Interviewer: What is the chemical problem at this site on the target, a GNAT family acetyltransferase from Turicibacter?

Designer: It mixes two characters. Arginines and lysines crowd the surface, asking for negative charge, while a tryptophan, a proline and some aliphatic side chains between them ask for greasy contact. A two-helix binder has to serve both.

Interviewer: Here are the sequences we start from.
Target: MKHLGTCRLDTSRLYLRRFKVSDATMVFENWSSDDEVTQFVAWPTHEDLETTERILVNWEAAYQLLNTYQWAIVDRQSDEVIGSISLFQFHRRGRRHYCELGYCLAKRYWNQGLTTEAAKTVLQFAFEQIGVDGVIAKHDVRNVASGRVMQKLGMTHDKLVRRAVLNGRREWVDCDTYVILKENFDLDG
Starting binder: MKYTREQKVALDALYMKLQAEHSRVQREYIDGKEDGVLSEEEKKQYDAAIEALMEMQEQALDELAK

A model of the two together, with the target as the first chain:
């Protein structure tokens, strides 16, 4: 296993790049201030643009670390920042290396296969370039759509975790967890 | 209801602390468990740890409302 940092990744409709502080307005307006989106994330809804700017300054500084994996999801046609996708919580279970996959997308871009498209590319990077053995994802039990994304990625249900997340609305929520091992990842599927 | 600037700072600090402690609880009870099966004692300890964080949140929010 070898950490590589947040490398640019490309898909047919998207590219994934490091965030810049100049993204702050698009991030704030497209999702970080919208609690219909942030109810499904593990950080508080941003109340003002200054909060988003502070977060992006911190992320920009963190890119110096090779274990930072925090991508802006950018739509190729509009060049708009439409979401984020990340790898985090690198840990070992015995001899196997795991990490967690997290993502969110601006509401108007939901239900278009974009999350699955971005996540397939990130999973390929995690398994083939970083060299993890497994990837975990979790979703609020009320977020059925996220569960479908995880199934489309070839992930299998692992367990229910009570109060697994303190979400953007400051609620304690139960999550279903999903897992995929490297040997079960299908690049063409 | 809007919070003052001082209340927003206190609220940010509260949620940073809650997230840090919650992450520790997840690492201790959930992330390191192959197959994800907790013993009954472990479930009880996990529930107690989460309840303590929820009480911390409630008490802090009540103080902010004064």
């Amino acid at each position: 296993m070898k950490h590589l940092g947040t490398c640019r990744l490309d898909t047919s409709r998207l590219y994934l790049r490091r965030f810049k502080v100049s993204d702050a307005t698009m991030v704030f307006e497209n999702w970080s201030s919208d609690d219909e989106v942030t109810q499904f994330v593990a950080w508080p809804t941003h109340e003002d643009l200054e909060t988003t700017e502070r977060i992006l300054v911190n992320w920009e500084a963190a890119y110096q670390l090779l274990n930072t994996y925090q991508w802006a999801i950018v739509d190729r046609q509009s060049d708009e920042v439409i979401g984020s996708i990340s790898l985090f919580q690198f840990h070992r279970r015995g001899r196997r290396h795991y990490c967690e996959l997290g993502y969110c997308l601006a509401k108007r871009y939901w239900n278009q296969g974009l999350t699955t498209e971005a996540a397939k590319t990130v999973l390929q990077f995690a398994f083939e370039q970083i060299g993890v053995d497994g990837v975990i994802a979790k979703h609020d039990v009320r977020n059925v759509a996220s569960g479908r994304v995880m199934q489309k990625l070839g992930m299998t249900h692992d367990k229910l975790v009570r109060r697994a997340v303190l979400n953007g609305r400051r609620e304690w929520v139960d999550c279903d967890t999903y897992v995929i091992l490297k040997e079960n990842f299908d690049l063409d599927g | 209801m809007k919070y003052t600037r001082e209340q927003k700072v206190a609220l940010d600090a509260l949620y940073m602390k809650l997230q840090a402690e919650h992450s520790r609880v997840q690492r201790e009870y959930i992330d390191g468990k192959e197959d994800g099966v907790l013993s009954e004692e472990e479930k009880k300890q996990y529930d107690a740890a989460i309840e303590a964080l929820m009480e911390m949140q409630e008490q802090a929010l009540d103080e902010l409302a004064k």

Designer: The structures and the outcomes alike are computed, not measured, so every binding effect here is a prediction.

Interviewer: The first design pairs Ala20→Gly on helix 1 with Ala60→Val on helix 2. A help, a hindrance, or neither for binding the target?

Designer: A help, and a large one, by prediction; it becomes the current lead. Ala20 has no steady target contact, whereas Gly20's backbone hydrogen-bonds to the target's Gln89. Val60, like Ala60, touches nothing steadily. The pose shifts: Lys8 and Val9 now pack on the target's Arg54, while Leu11 and Tyr15 leave Arg170. Glycine's small size may permit the closer approach, but the two changes aren't separated.

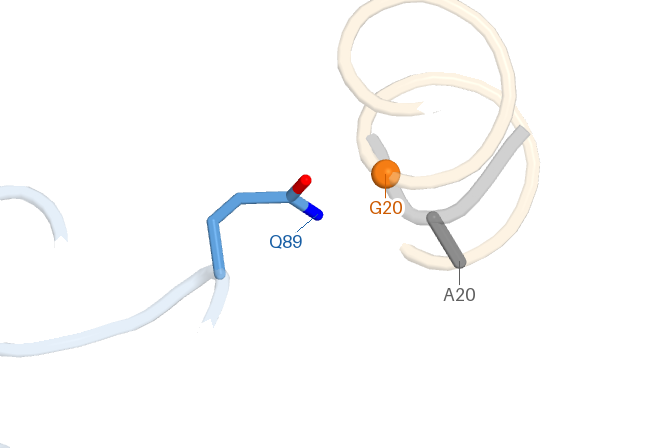
Ala20→Gly beside the target's Gln89, with the old side chain gray, the new one orange and the target's residues blue. Each close-up shows one of several predicted models, with close polar atoms joined by dashes; the discussion ignores those that don't recur across predictions.

Interviewer: Next, Gly20→Ile with Arg27→Asn, both on helix 1. Is this expected to increase the binder's affinity for the target?

Designer: No; a decrease is expected, and the lead stays. Gly20's backbone bond to the target's Gln89 disappears. Arg27 hydrogen-bonds to the target's Gln89 and His91 and packs on His91; Asn27 keeps only the Gln89 bond. Isoleucine's bulk probably crowds a tight spot, though the shorter side chain at 27 may share the blame.

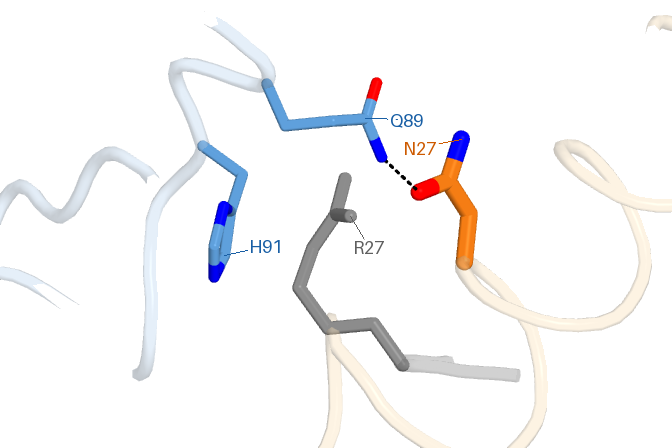
Arg27→Asn near the target's Gln89 and His91.

Interviewer: Arg5→Gly at the start of helix 1, with Glu51→Asn on helix 2. Could that boost the binder's avidity for the target?

Designer: No, predicted binding likely stays level, so the lead is unchanged. Arg5 only grazes the target's Glu53, Arg54 and Val57, so glycine gives up little. Glu51 forms a salt bridge with the target's Arg163, and Asn51 replaces it with a hydrogen bond. Asparagine's polarity may be enough there.

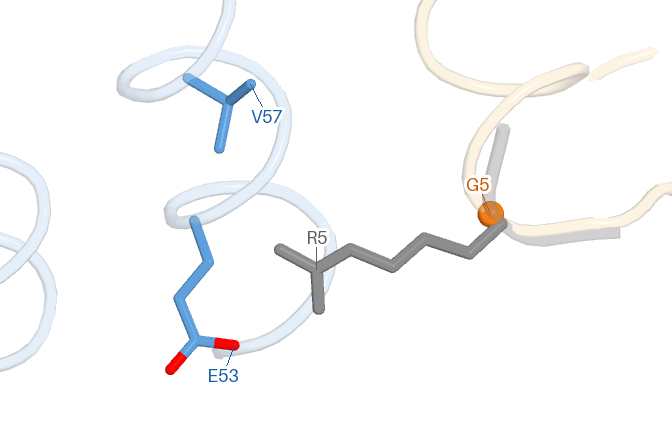
Arg5→Gly near the target's Glu53 and Val57.

Interviewer: Answer with up, down, or flat: how does Lys8→Leu plus Ala13→Met, both on helix 1, affect binding?

Designer: Flat, as modelled; neither change is kept. Lys8 packs on the target's Arg54 despite their matching charges. Leu8 still packs there, without the charge conflict. Met13 brushes the target's Asn58 as lightly as Ala13 does. It seems a greasy side chain can stand in for lysine at 8.

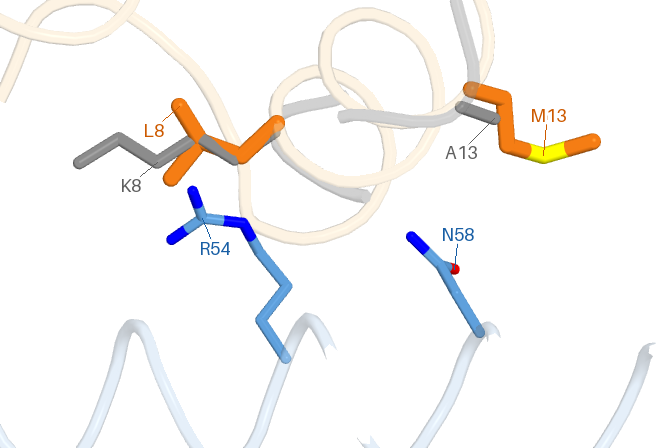
Lys8→Leu and Ala13→Met near the target's Arg54 and Asn58.

Interviewer: Now Tyr15→His on helix 1 and Gln57→Met on helix 2. Your verdict: a help, a hindrance, or neither?

Designer: Neither, really, according to the prediction, and the lead stands. Tyr15 lightly touches the target's Ala42, Pro44 and Leu166; His15 loses the last of these. Gln57 packs on the target's Trp172, and Met57 adds Leu166. Methionine's greasy surface may make up for what the smaller ring gives away.

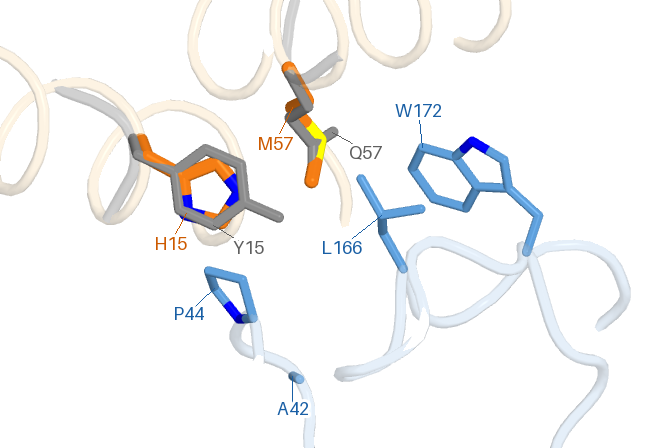
Tyr15→His and Gln57→Met near the target's Ala42, Pro44, Leu166 and Trp172.

Interviewer: Asp12→Asn on helix 1 and Asp62→Leu on helix 2. Is an increase in affinity expected?

Designer: No; a large decrease is expected, and the lead holds. Asp12 forms a salt bridge with the target's Arg54 and packs on it and Ile55; Asn12 merely grazes Pro44 and Ile55. Asp62's salt bridge with the target's Arg170 vanishes too. Losing two negative charges opposite arginines is the likely reason, but this design can't say which matters more.

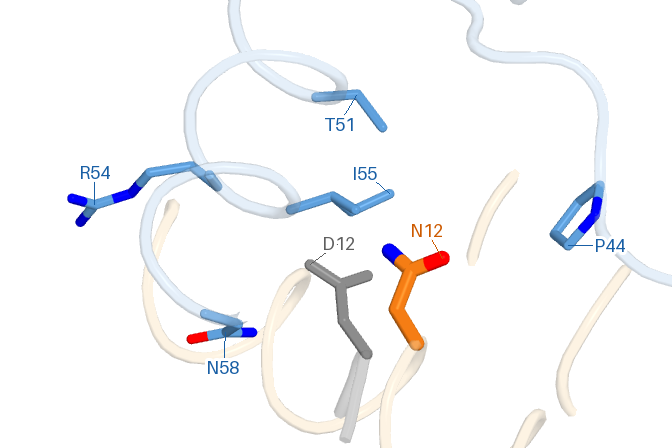
Asp12→Asn near the target's Pro44, Thr51, Arg54, Ile55 and Asn58.

Interviewer: Lys8→Glu, alone. Could it boost avidity?

Designer: No, it likely reduces binding, and by a lot in the prediction. The lead keeps Lys8. Glu8 ends up close to the target's Glu47, another negative charge, and repulsion plausibly drives the shift in pose. Val9 loses the target's Arg54 and Asp12 loses Ile55. Leu11 and Tyr15 regain contacts with Arg170 and Leu166 respectively, evidently without compensating.

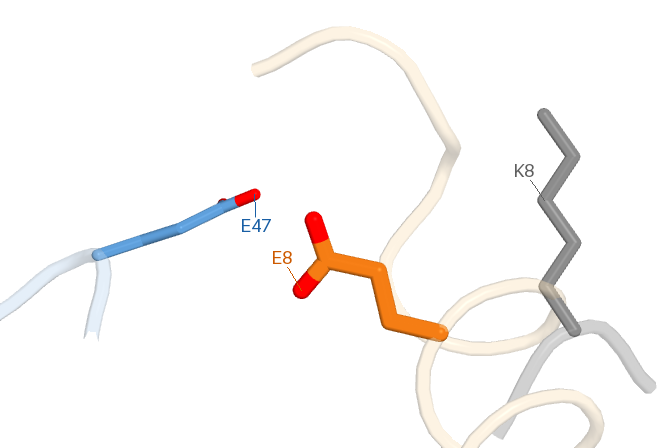
Lys8→Glu near the target's Glu47.

Interviewer: Up, down, or flat: Ser23→Asn on helix 1 with Glu58→Arg on helix 2?

Designer: Down, far down, as predicted; the lead remains. Asn23 packs on the target's Gln89 just as Ser23 does. Glu58 has a backbone hydrogen bond to the target's Arg170 and a side-chain one to Trp172, and Arg58 holds neither. Putting a positive charge near Arg170 looks the likelier fault, though the changes come together.

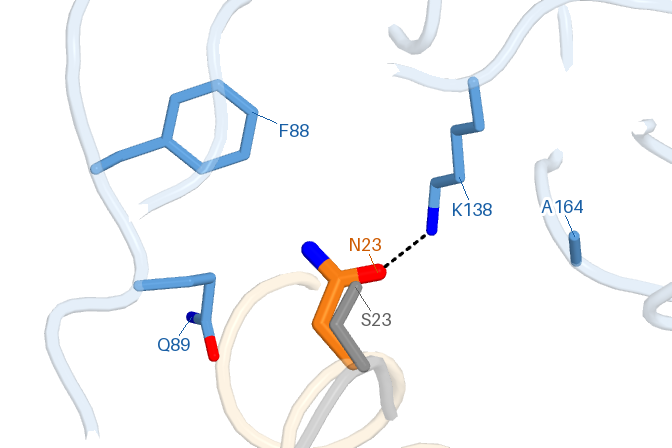
Ser23→Asn near the target's Phe88, Gln89, Lys138 and Ala164.

Interviewer: Tyr15→Phe on helix 1 and Tyr46→Phe on helix 2, each removing a hydroxyl. Help, hindrance, or neither?

Designer: A serious hindrance, by prediction, so both tyrosines stay. The model can't settle on how this binder sits, which leaves no new contacts to read. In the lead, Tyr15 lightly touches the target's Ala42, Pro44 and Leu166, and Tyr46 its Arg162 and Arg163. Such slight contacts don't explain so large a drop.

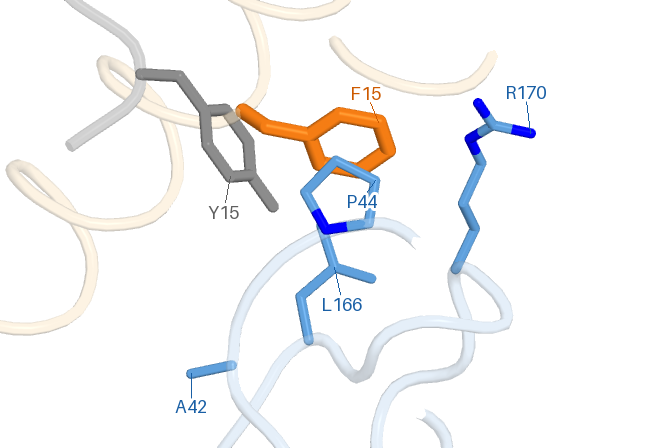
Tyr15→Phe near the target's Ala42, Pro44, Leu166 and Arg170.

Interviewer: Lys8→Asp and Ile30→Lys, both on helix 1. Is affinity expected to rise?

Designer: No; a steep decrease is expected, and the lead is untouched. Again the model finds no dependable placement. Lys8 packs on the target's Arg54 and Ile30 on its Lys159. The new charges are a plausible cause: an acid at 8 has already done badly, and a lysine at 30 would face another lysine. Their shares can't be divided.

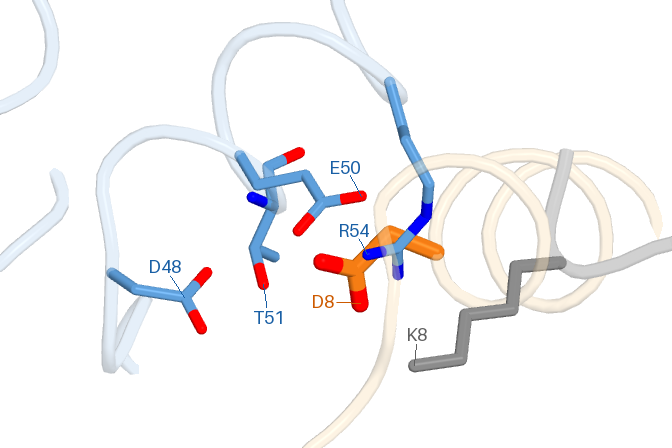
Lys8→Asp near the target's Asp48, Glu50, Thr51 and Arg54.

Interviewer: Asp47→Glu on helix 2, which keeps the charge but lengthens the side chain. Could it boost avidity?

Designer: Yes, it likely boosts binding, by a plain margin in the prediction, and this becomes the current lead. Oddly, Asp47's salt bridge with the target's Arg163 is lost, and Glu47 touches nothing steadily. Elsewhere, Glu34 now forms salt bridges with the target's Arg93 and Lys159, and Asp35 one with Arg93. Those added charge pairs may account for the gain, but how a change at 47 brings them about isn't clear.

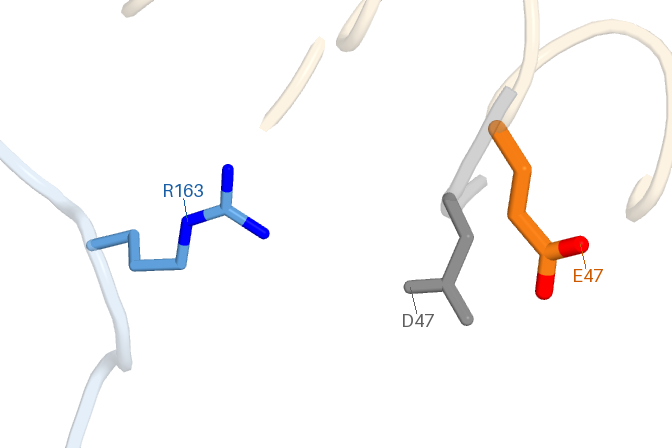
Asp47→Glu near the target's Arg163.

Interviewer: Up, down, or flat: Glu34→Asp, at the end of helix 1?

Designer: Flat, the model suggests, and Glu34 stays in the lead. Glu34 bridges both the target's Arg93 and Lys159; the shorter Asp34 keeps only Lys159. One charge pair here may be enough.

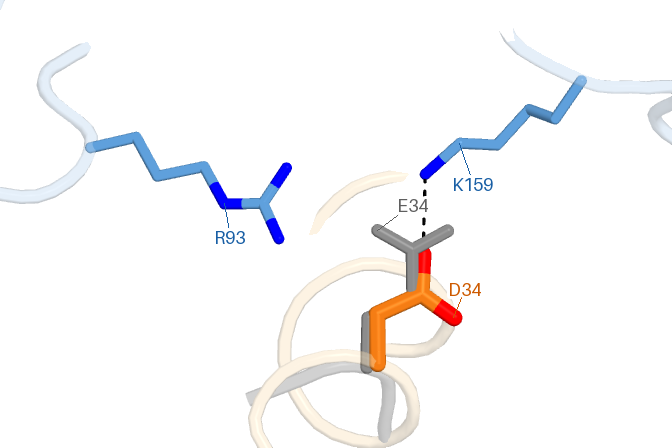
Glu34→Asp near the target's Arg93 and Lys159.

Interviewer: Glu34→Leu, then, with Asp62→Arg on helix 2. Help, hindrance, or neither?

Designer: Neither, on the prediction; the lead is kept. Leu34 only skims the target's Arg93 and Lys159. Arg62 loses Asp62's salt bridge with the target's Arg170, and Glu58 lets go of Arg170 as well. In return, Met16 packs on the target's Ile55 and Asn58, and Gln19's side chain hydrogen-bonds to Ala42's backbone. Those gains may balance the lost charge pairs.

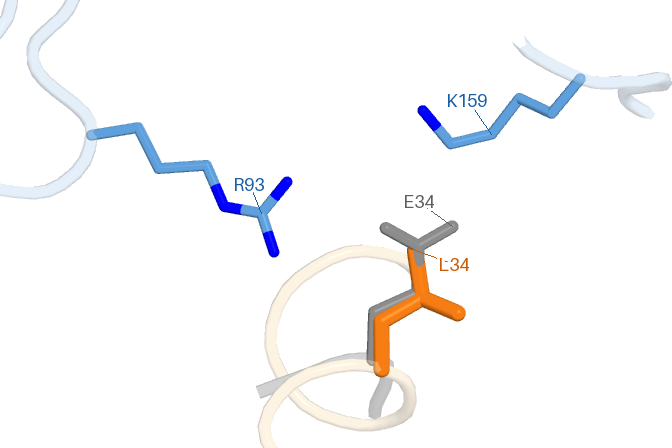
Glu34→Leu near the target's Arg93 and Lys159.

Interviewer: Asp31→Glu on helix 1, alone. Is an increase in affinity expected?

Designer: No; no change is expected, so Asp31 remains. Asp31 packs on the target's Arg93 and forms salt bridges with it and Lys159. Glu31 still packs on Arg93 but shows neither bridge. Keeping the negative charge nearby may soften the loss.

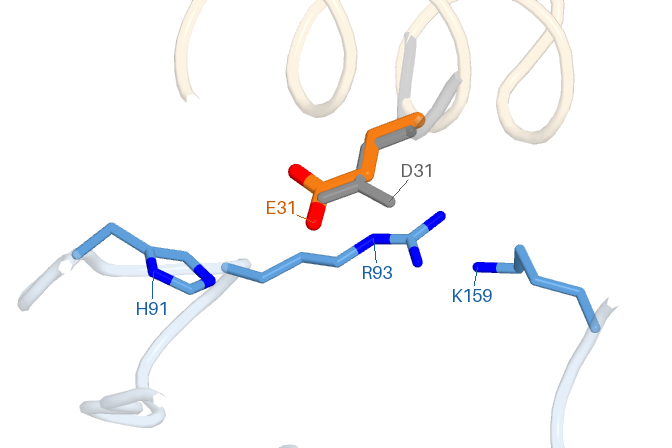
Asp31→Glu near the target's His91, Arg93 and Lys159.

Interviewer: Tyr15→Phe and His22→Asn, both on helix 1. Could this pair boost avidity?

Designer: No, it likely reduces binding, with a large predicted drop, and the lead stands. Phe15 packs on the target's Pro44 and gains Leu166, so its contacts don't show a fault. His22 packs on the target's Trp172, which Asn22 hardly reaches. Losing an aromatic ring beside tryptophan is a reasonable suspect, but Phe15 can't be cleared.

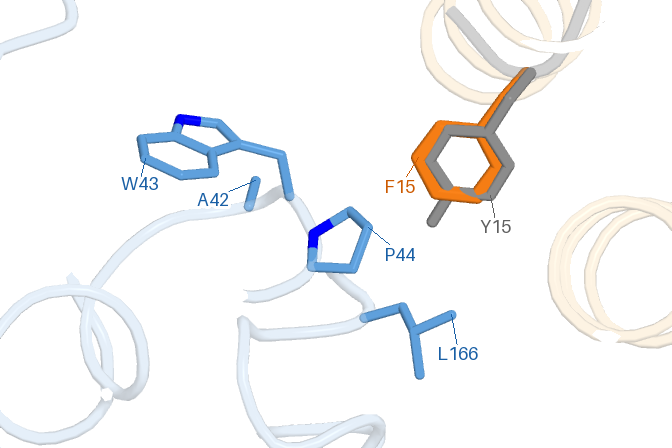
Tyr15→Phe near the target's Ala42, Trp43, Pro44 and Leu166.

Interviewer: Gln26→Arg on helix 1 with Leu61→Tyr on helix 2. Up, down, or flat?

Designer: Flat, as computed, and neither is adopted. Arg26 repeats Gln26's contacts: packing on the target's Val161 and side-chain hydrogen bonds to the backbone of Arg162 and Arg163. Tyr61 keeps Leu61's packing on Pro44 and Arg170, adding Leu166 and hydrogen bonds to the target's backbone. Losses elsewhere, including Val9's backbone bond to Asn58, may cancel that.

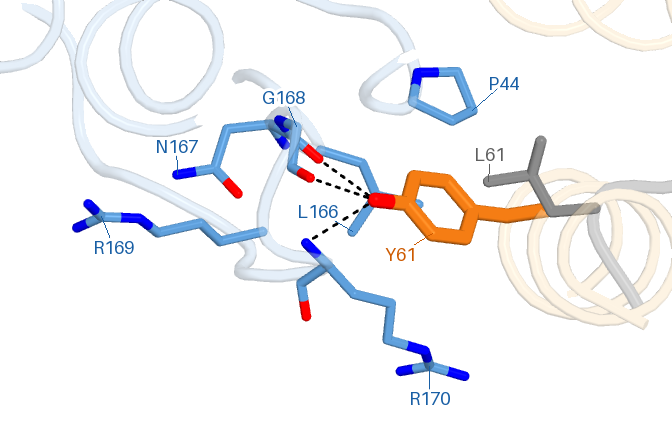
Leu61→Tyr near the target's Pro44, Leu166, Asn167, Gly168, Arg169 and Arg170.

Interviewer: Leu64→Glu, near the end of helix 2. Help, hindrance, or neither?

Designer: A hindrance, and a severe one in the prediction; the lead keeps Leu64. The model has no reliable position for this binder. Leu64 scarcely meets the target's Arg54, so its contacts don't explain the damage. All that's certain is that a greasy side chain gives way to a charged one.

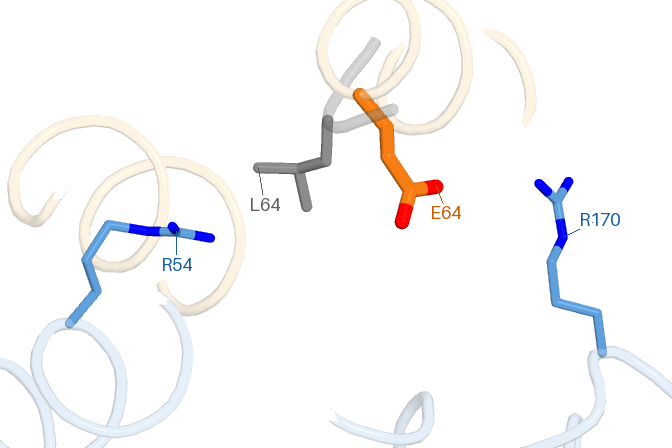
Leu64→Glu near the target's Arg54 and Arg170.

Interviewer: Ile30→Met on helix 1 and Glu58→Trp on helix 2. Is affinity expected to increase?

Designer: No; no change is expected, and the lead stays. Met30 sits loosely by the target's Lys159 and Leu160, where Ile30 packs on Lys159 and Val161. Trp58 trades Glu58's salt bridge and hydrogen bonds for packing on Leu166 and Arg170. A broad aromatic surface may substitute for charge here.

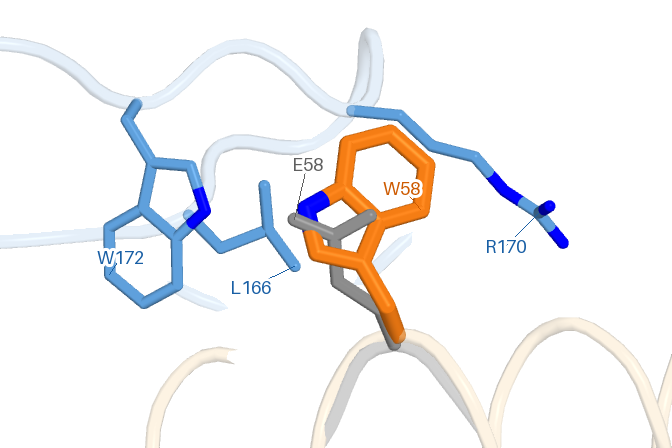
Glu58→Trp near the target's Leu166, Arg170 and Trp172.

Interviewer: Which design is best overall, then?

Designer: The one carrying Ala20→Gly, Ala60→Val and Asp47→Glu, predicted to bind far better than the starting binder.
Final binder: MKYTREQKVALDALYMKLQGEHSRVQREYIDGKEDGVLSEEEKKQYEAAIEALMEMQEQVLDELAK

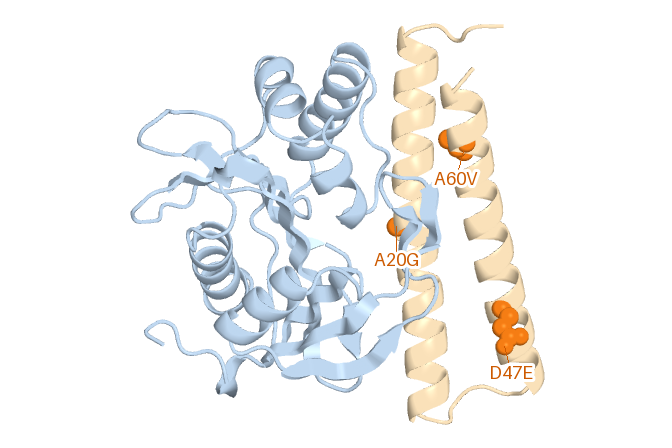
The whole final complex, with the target pale blue, the binder pale orange and the side chains that differ from the start shown as orange spheres.

Interviewer: So what does this target want from a binder?

Designer: The predictions favor acids facing its basic patches. Asp12 meets Arg54, Asp31 and Glu34 meet Arg93 and Lys159, and Glu58 and Asp62 meet Arg170. Not every pair is essential: positions 31 and 34 tolerate change, 58 accepts tryptophan, and 62 accepts arginine alongside Glu34→Leu. Asp12 looks more important, though its one test also alters 62.

At position 8, lysine or leucine suits; avoid acids, which fail beside the target's own. Position 20 wants glycine, with isoleucine a likely misfit. Keep a greasy side chain at 30, where methionine passes and lysine appears in a failed design, and keep leucine at 64. His22 is worth retaining against Trp172, and tyrosine or histidine at 15, since phenylalanine appears in two poor designs, never alone. Avoid arginine at 58, with the caution that Ser23 changes in the same design.